Designing a Minibinder for a Bacterial DUF503 Protein

The target is a bacterial DUF503 domain-containing protein, possibly just one domain of it.

Target sequence: MVIGSLRVLVEIPGNNSLKGKRRVVKSLMERIKNKFNVSVAEVEHQDEHRLATIGIALVTNDTAFANRVLNQIVNLVDEFGEVVLLDYLIEIV

The site is mainly a face of beta strands, bordered by a helix and loops. The binder is a helical protein of 72 residues.

Starting binder: MSEEYEAQVKLALRDIELLMEYYKDDPEIVEKLSKIADIIRAFDEESEEHSQFLLAVSFAARNLIEKKLASQ

Folding the sequences together gives this model.
Amino acid sequence: MVIGSLRVLVEIPGNNSLKGKRRVVKSLMERIKNKFNVSVAEVEHQDEHRLATIGIALVTNDTAFANRVLNQIVNLVDEFGEVVLLDYLIEIV
Amino acid sequence: MSEEYEAQVKLALRDIELLMEYYKDDPEIVEKLSKIADIIRAFDEESEEHSQFLLAVSFAARNLIEKKLASQ
């Protein structure tokens, strides 16, 4: 039994309002939840217009599965189009 | 949020804190566990996925503690 986590730091280019940021971030988190059986939350930068840190977590018996799912989520974020992926960190406990 | 869900959150966080205490001599594991706790604290809505994750975290934490104790 392992706990996998992913933190992604994203930029929302050209966004000038918290309302606009929250709409983009919610759309991204819903896309992730619709494709993967994972827990998702915004963990940092909640008050910033152009930055968000999104946390993703899962529990599984299969470390290789955790790595595959978390890497697929990184690819989804990188391809989302409304954000720029600045950095990410995958960890397994 | 329901009171049941809030209790699940508190239990999962308590189990992570206990796990960090058992692994306190491994700062890499403690740091990873702290980041997982931060994600749990950031949950702003109740969902089936969050509830299942919280229960699984508590189970995983207790299994990891048992494994640590068995290796002593």
């Amino acid at each position: 039994m392992v706990i996998g986590s992913l933190r992604v730091l994203v930029e929302i280019p050209g966004n000038n309002s918290l309302k606009g940021k929250r709409r983009v971030v919610k759309s991204l988190m819903e896309r992730i939840k619709n494709k993967f059986n994972v827990s998702v939350a915004e963990v940092e930068h909640q008050d910033e217009h152009r930055l968000a840190t999104i946390g993703i977590a899962l529990v599984t018996n299969d470390t290789a599965f955790a790595n595959r799912v978390l890497n697929q989520i990184v690819n989804l974020v990188d391809e989302f189009g409304e954000v720029v992926l600045l950095d990410y960190l995958i960890e397994i406990v | 949020m329901s009171e049941e869900y809030e209790a699940q959150v508190k239990l999962a966080l308590r189990d992570i804190e206990l796990l960090m205490e058992y692994y306190k001599d491994d700062p890499e594991i403690v740091e990873k566990l702290s980041k997982i706790a931060d994600i749990i604290r950031a949950f702003d809505e109740e969902s089936e996925e969050h509830s299942q994750f919280l229960l699984a975290v508590s189970f995983a934490a207790r299994n990891l503690i048992e494994k640590k104790l068995a290796s002593q």

On the strands, the target offers nonpolar I3, V43, A57, V59 and V93 alongside polar S39 and charged R7 and E91, with M1 in a loop. All structures and binding effects here are computed rather than measured, and may be mistaken. Each mutant is made from, and compared with, the best design so far, called the template.

1. Problem: Binder A60, in helix 3, rests against target M1 and I3. Is A60I predicted to help, hurt or be neutral? Solution: It is predicted to hurt, so the template stays. I60 keeps both contacts and reaches target V59. Binder I36 gains target V93, while binder F53 gains target I3 and loses S39. The bulkier side chain may shift how the helices sit.

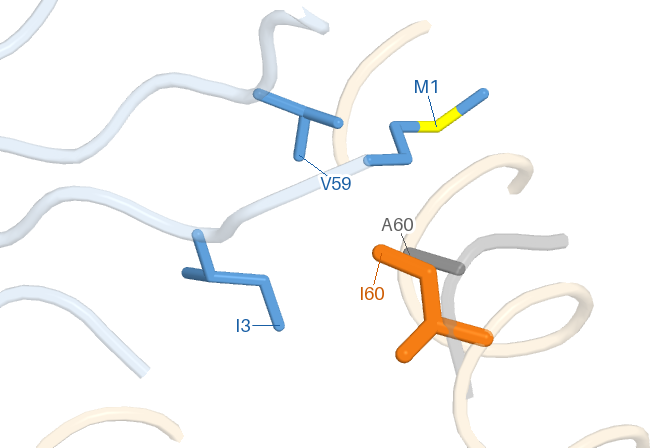
A60I beside target M1, I3 and V59, with the old side chain gray, the new one orange and target residues blue. Throughout, dashed lines are the polar contacts of just the one model drawn; the discussion ignores those that don't recur across predictions.

2. Problem: Binder loop residue F43 lies against target S39 and A41, and binder E49, in helix 3, grazes target N37, V38 and S39. Which better describes the F43R/E49D mutant: a stronger predicted binder than the template, or a weaker one? Solution: A far weaker one, and it is dropped. No reliable bound arrangement emerges, and the effects of the two changes cannot be separated.

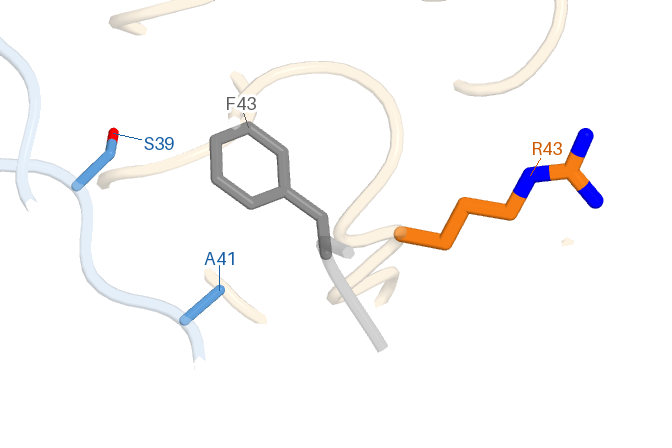
F43R, overlaid on the template's pose, with target S39 and A41.

3. Problem: Binder E17, in helix 1, makes no lasting contact with the target. Could you say whether E17D is likely to hurt the interaction? Solution: No, predicted binding stays about the same, and the template is kept. D17 also makes no lasting contact, so its shorter reach probably matters little.

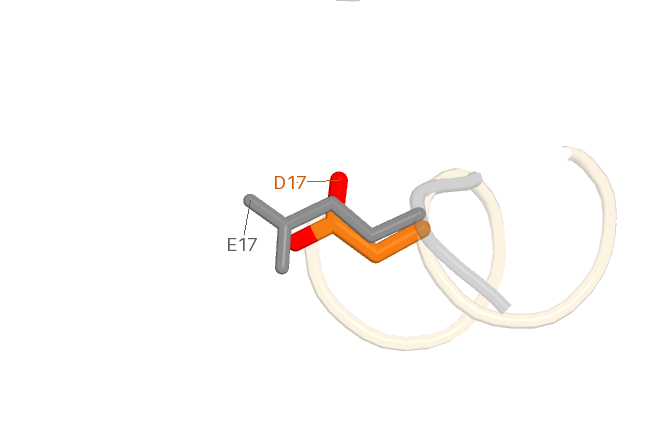
E17D, with no target residue near enough to draw.

4. Problem: Binder F53, in helix 3, nestles against target S39, A57, L58 and V59. Assume F53N is introduced. Is binding predicted to drop? Solution: Yes, sharply, so F53 stays. The mutant cannot be placed on the target with confidence. A small polar amide probably cannot cover this largely nonpolar patch as a phenyl ring does.

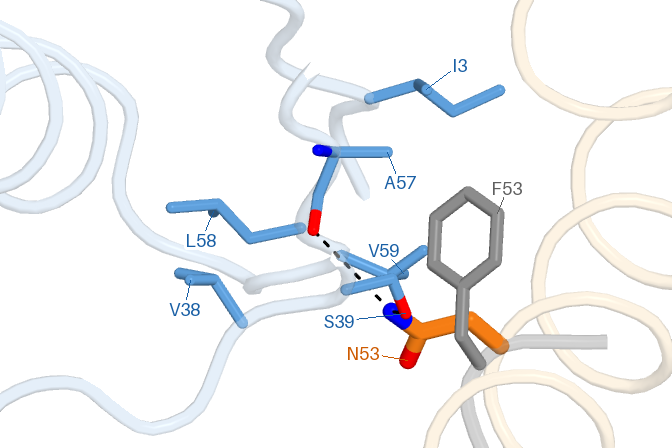
F53N with target I3, V38, S39, A57, L58 and V59.

5. Problem: Binder F53 covers that same patch. Does F53H render the binder less effective in the prediction? Solution: Yes, far less effective, and it is set aside. Its placement is again uncertain. Histidine keeps a ring but is smaller and more polar, which suggests that a ring alone is not enough.

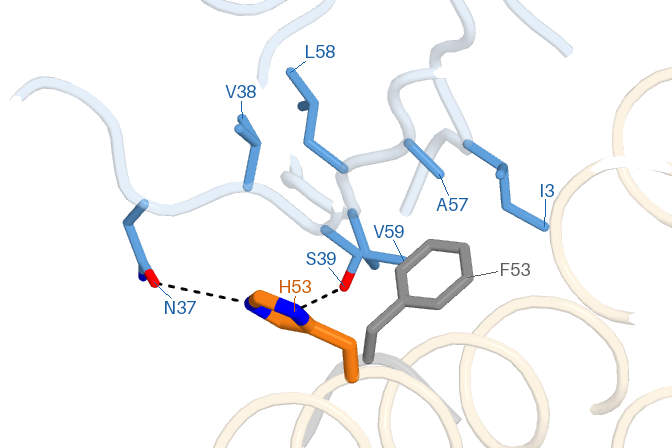
F53H with target I3, N37, V38, S39, A57, L58 and V59.

6. Problem: Binder F43 leans from its loop onto target S39 and A41. Would one expect the F43Q mutant to bind less well than the template? Solution: No, far better binding is expected, and it becomes the template. Q43 hydrogen-bonds to the backbone of target V40. Elsewhere, binder I39 gains target I56, binder A60 loses target M1, and binder E45 nears the like-charged target E30. The amide probably satisfies a strand backbone group that a phenyl ring cannot.

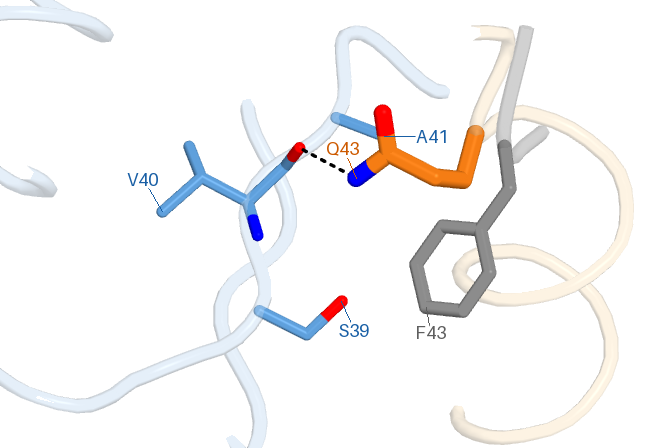
F43Q with target S39, V40 and A41.

7. Problem: Binder E48, in helix 3, has no persistent target contact. How would you rate E48V: helpful, harmful or neutral? Solution: It is predicted to be very harmful and is not kept. V48 has no persistent contact either, but binder Q43 loses its hydrogen bond to target V40. In this template, valine may disturb the nearby loop.

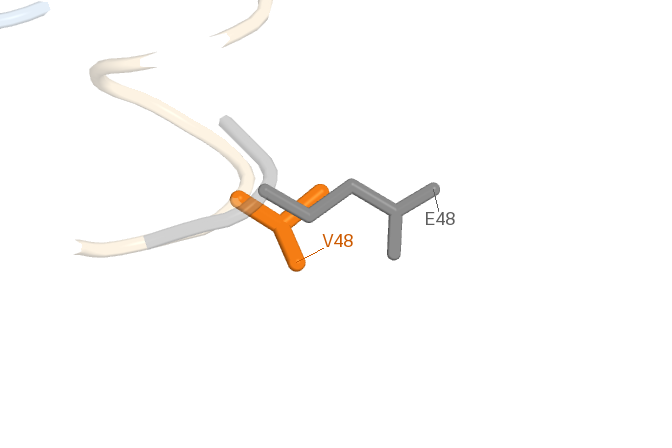
E48V, with no target residue close enough to show.

8. Problem: Binder K32, in helix 2, lies along target E91 and V93. Is the K32E mutant a stronger or a weaker predicted binder than the template? Solution: A much weaker one, so K32 remains. No dependable complex is modelled. Placing a negative charge beside target E91 plausibly causes repulsion.

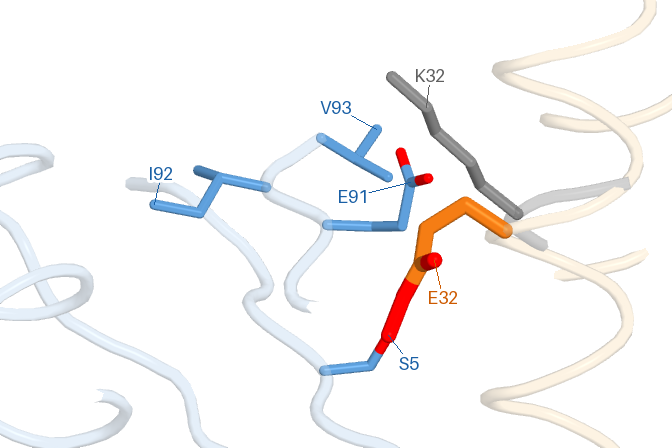
K32E with target S5, E91, I92 and V93.

9. Problem: Binder F53 still sits on target S39, A57, L58 and V59. Could you tell whether F53S is likely to hurt the interaction? Solution: Yes, it is predicted to hurt badly, and the template stands. No convincing binding position is found. Serine, asparagine and histidine all give up nonpolar surface, the likely common cause.

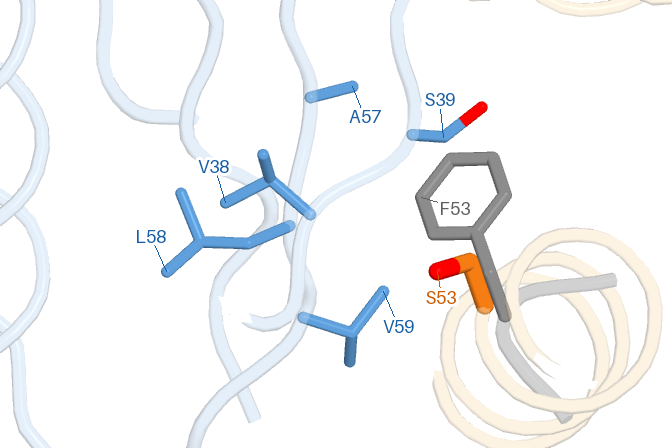
F53S, overlaid on the template's pose, with target V38, S39, A57, L58 and V59.

10. Problem: Binder H50, in helix 3, hydrogen-bonds to target S39. Suppose H50N is introduced. Is binding predicted to drop? Solution: No, it is predicted to rise, and H50N joins F43Q in the template. N50 also hydrogen-bonds to S39, so the contacts do not explain the gain. The smaller amide may simply fit more easily.

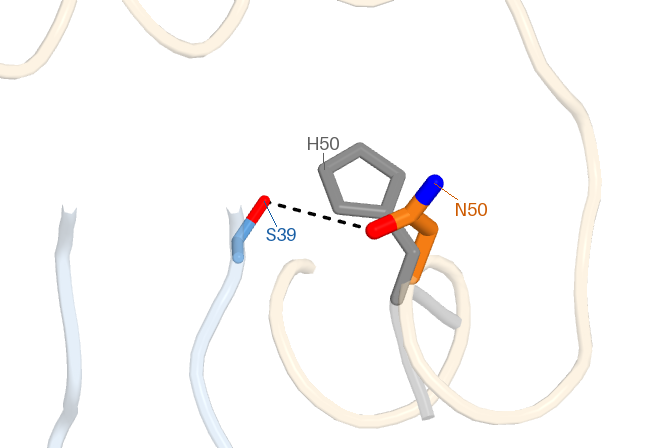
H50N with target S39.

11. Problem: Binder I29, in helix 2, brushes target V93, while binder F59, in helix 3, rests on target M1. Do I29T and F59E together render the binder less effective? Solution: No, it is predicted to be more effective, and both enter the template. T29 still brushes V93, E59 still rests on M1, and binder A60 regains M1. Polar side chains may suit these apparently peripheral positions, but neither change can be credited alone.

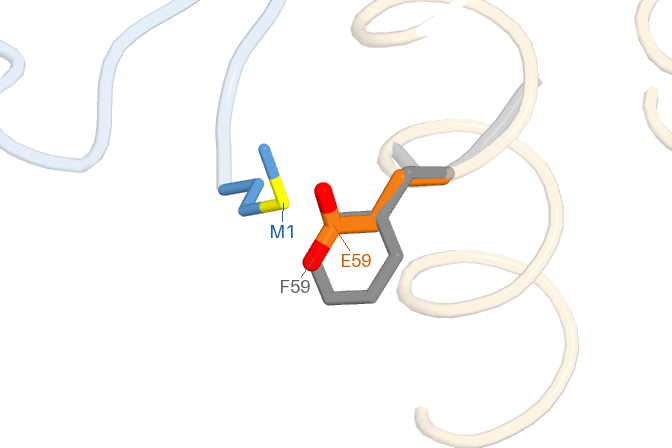
F59E with target M1.

12. Problem: Binder A60 touches target M1 and I3. Would one anticipate that the A60S mutant binds less well than the template? Solution: Yes, far weaker binding is predicted, so A60 stays. S60 keeps both contacts, although binder N63 loses a hydrogen bond to the backbone of target M1. Taken with A60I, this suggests that the position needs a side chain both small and nonpolar.

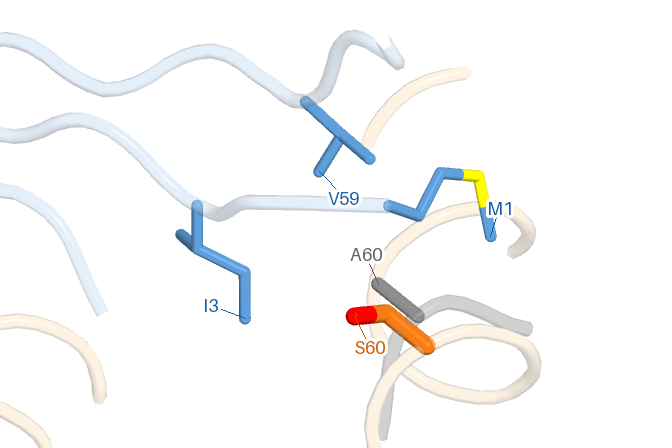
A60S with target M1, I3 and V59.

13. Problem: Binder K35, in helix 2, lies against target R7 and forms a salt bridge with target E91. Does K35G rate as helpful, harmful or neutral? Solution: Roughly neutral in the prediction, and the template keeps K35. G35 loses the bridge and only skims R7, while binder I39 gains target A57. The bridge may be worth little, or the new packing may offset its loss.

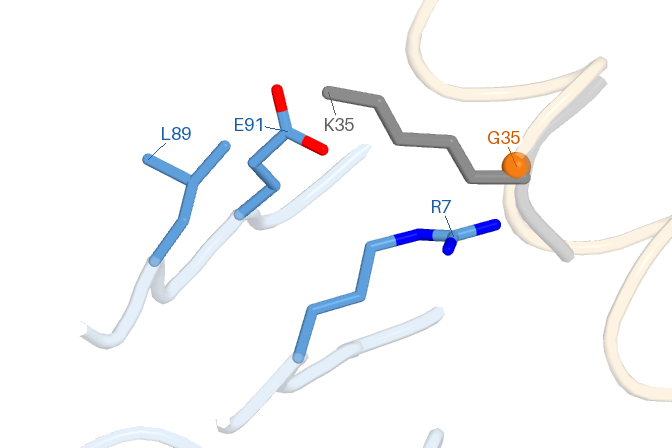
K35G with target R7, L89 and E91.

14. Problem: Binder E48 still lacks a lasting target contact. On the present template, is the E48V mutant predicted to be a stronger binder or a weaker one? Solution: Neither; predicted binding is about equal, and it is not adopted. V48 again makes no lasting contact, but this time binder Q43 loses no hydrogen bond. The changes adopted since mutant 7 may make the loop more tolerant.

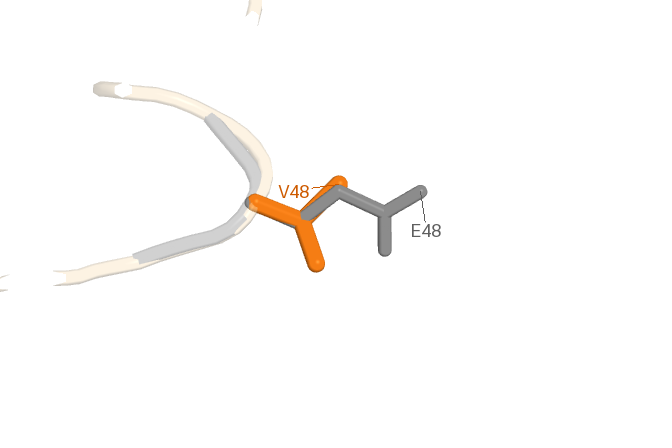
E48V, with no target residue within drawing range.

15. Problem: Binder Q52, in helix 3, does not consistently touch the target. Could you judge whether Q52E is likely to hurt the interaction? Solution: No, the modelled interaction is about the same, and the template is unchanged. E52 finds no regular partner on the target either, so the added charge probably has little to act on.

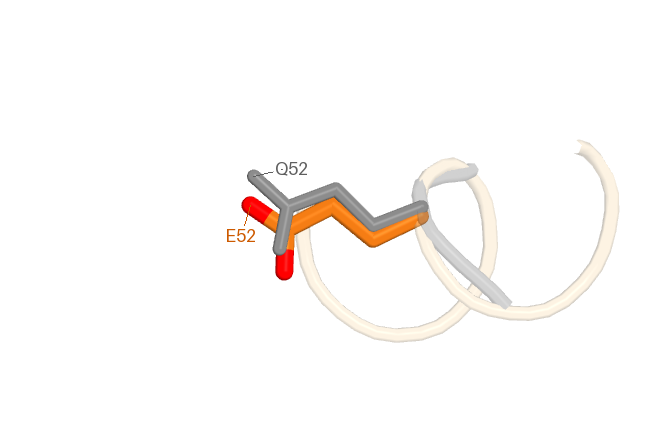
Q52E, with no target residue near enough to appear.

16. Problem: Binder N63, in helix 3, sits against target M1 and hydrogen-bonds to its backbone. Assume N63V is introduced. Is binding predicted to drop? Solution: No, it is predicted to stay about level, and N63 is retained. V63 loses the bond and only grazes M1. The bond therefore seems dispensable, and its loss alone is unlikely to explain the A60S result.

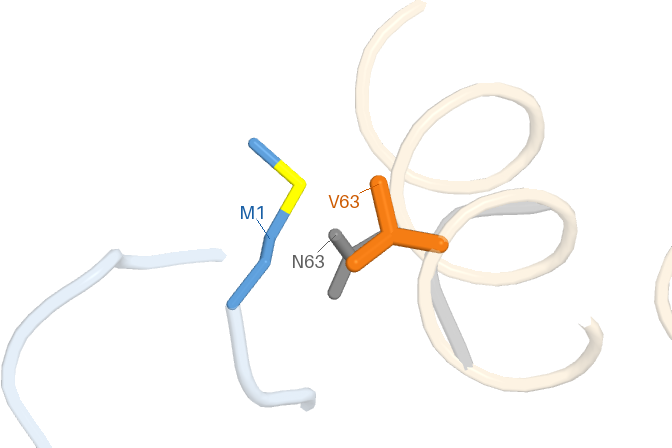
N63V with target M1.

The best design is mutant 11, which carries I29T, F43Q, H50N and F59E. It is predicted to bind far better than the starting binder, and its interface is modelled with confidence.

Final binder: MSEEYEAQVKLALRDIELLMEYYKDDPETVEKLSKIADIIRAQDEESEENSQFLLAVSEAARNLIEKKLASQ

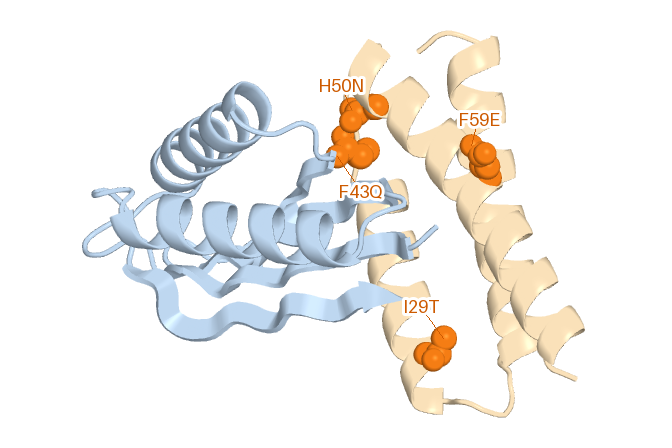
The final complex, with the target pale blue, the binder pale orange and side chains that differ from the start as orange spheres.

The predictions favor a binder that covers the target's strands with nonpolar side chains of fitting size. That means a large one at binder position 53, where phenylalanine meets target A57, L58 and V59, and a small one at 60, where alanine meets target M1 and I3. Binder L33, I36, I39, A42 and A56 extend this packing, though no mutant tests them.

Near target S39 and V40, the predictions favor amides: glutamine at binder position 43, which hydrogen-bonds to both in the final complex, and asparagine at 50. They also favor keeping binder K32 beside target E91, and binder T29 and E59 as a pair. The salt bridge from binder K35 and the hydrogen bond from binder N63 each appear optional, while the bridges from binder D38 to target R7 and from binder E45 to target K33 are untested.

In the binder, the predictions argue against smaller polar residues at 53, added bulk or polarity at 60, a negative charge at 32, and the F43R/E49D pair. Positions away from the target often tolerate change, but E48V shows that their predicted effect can depend on the rest of the template.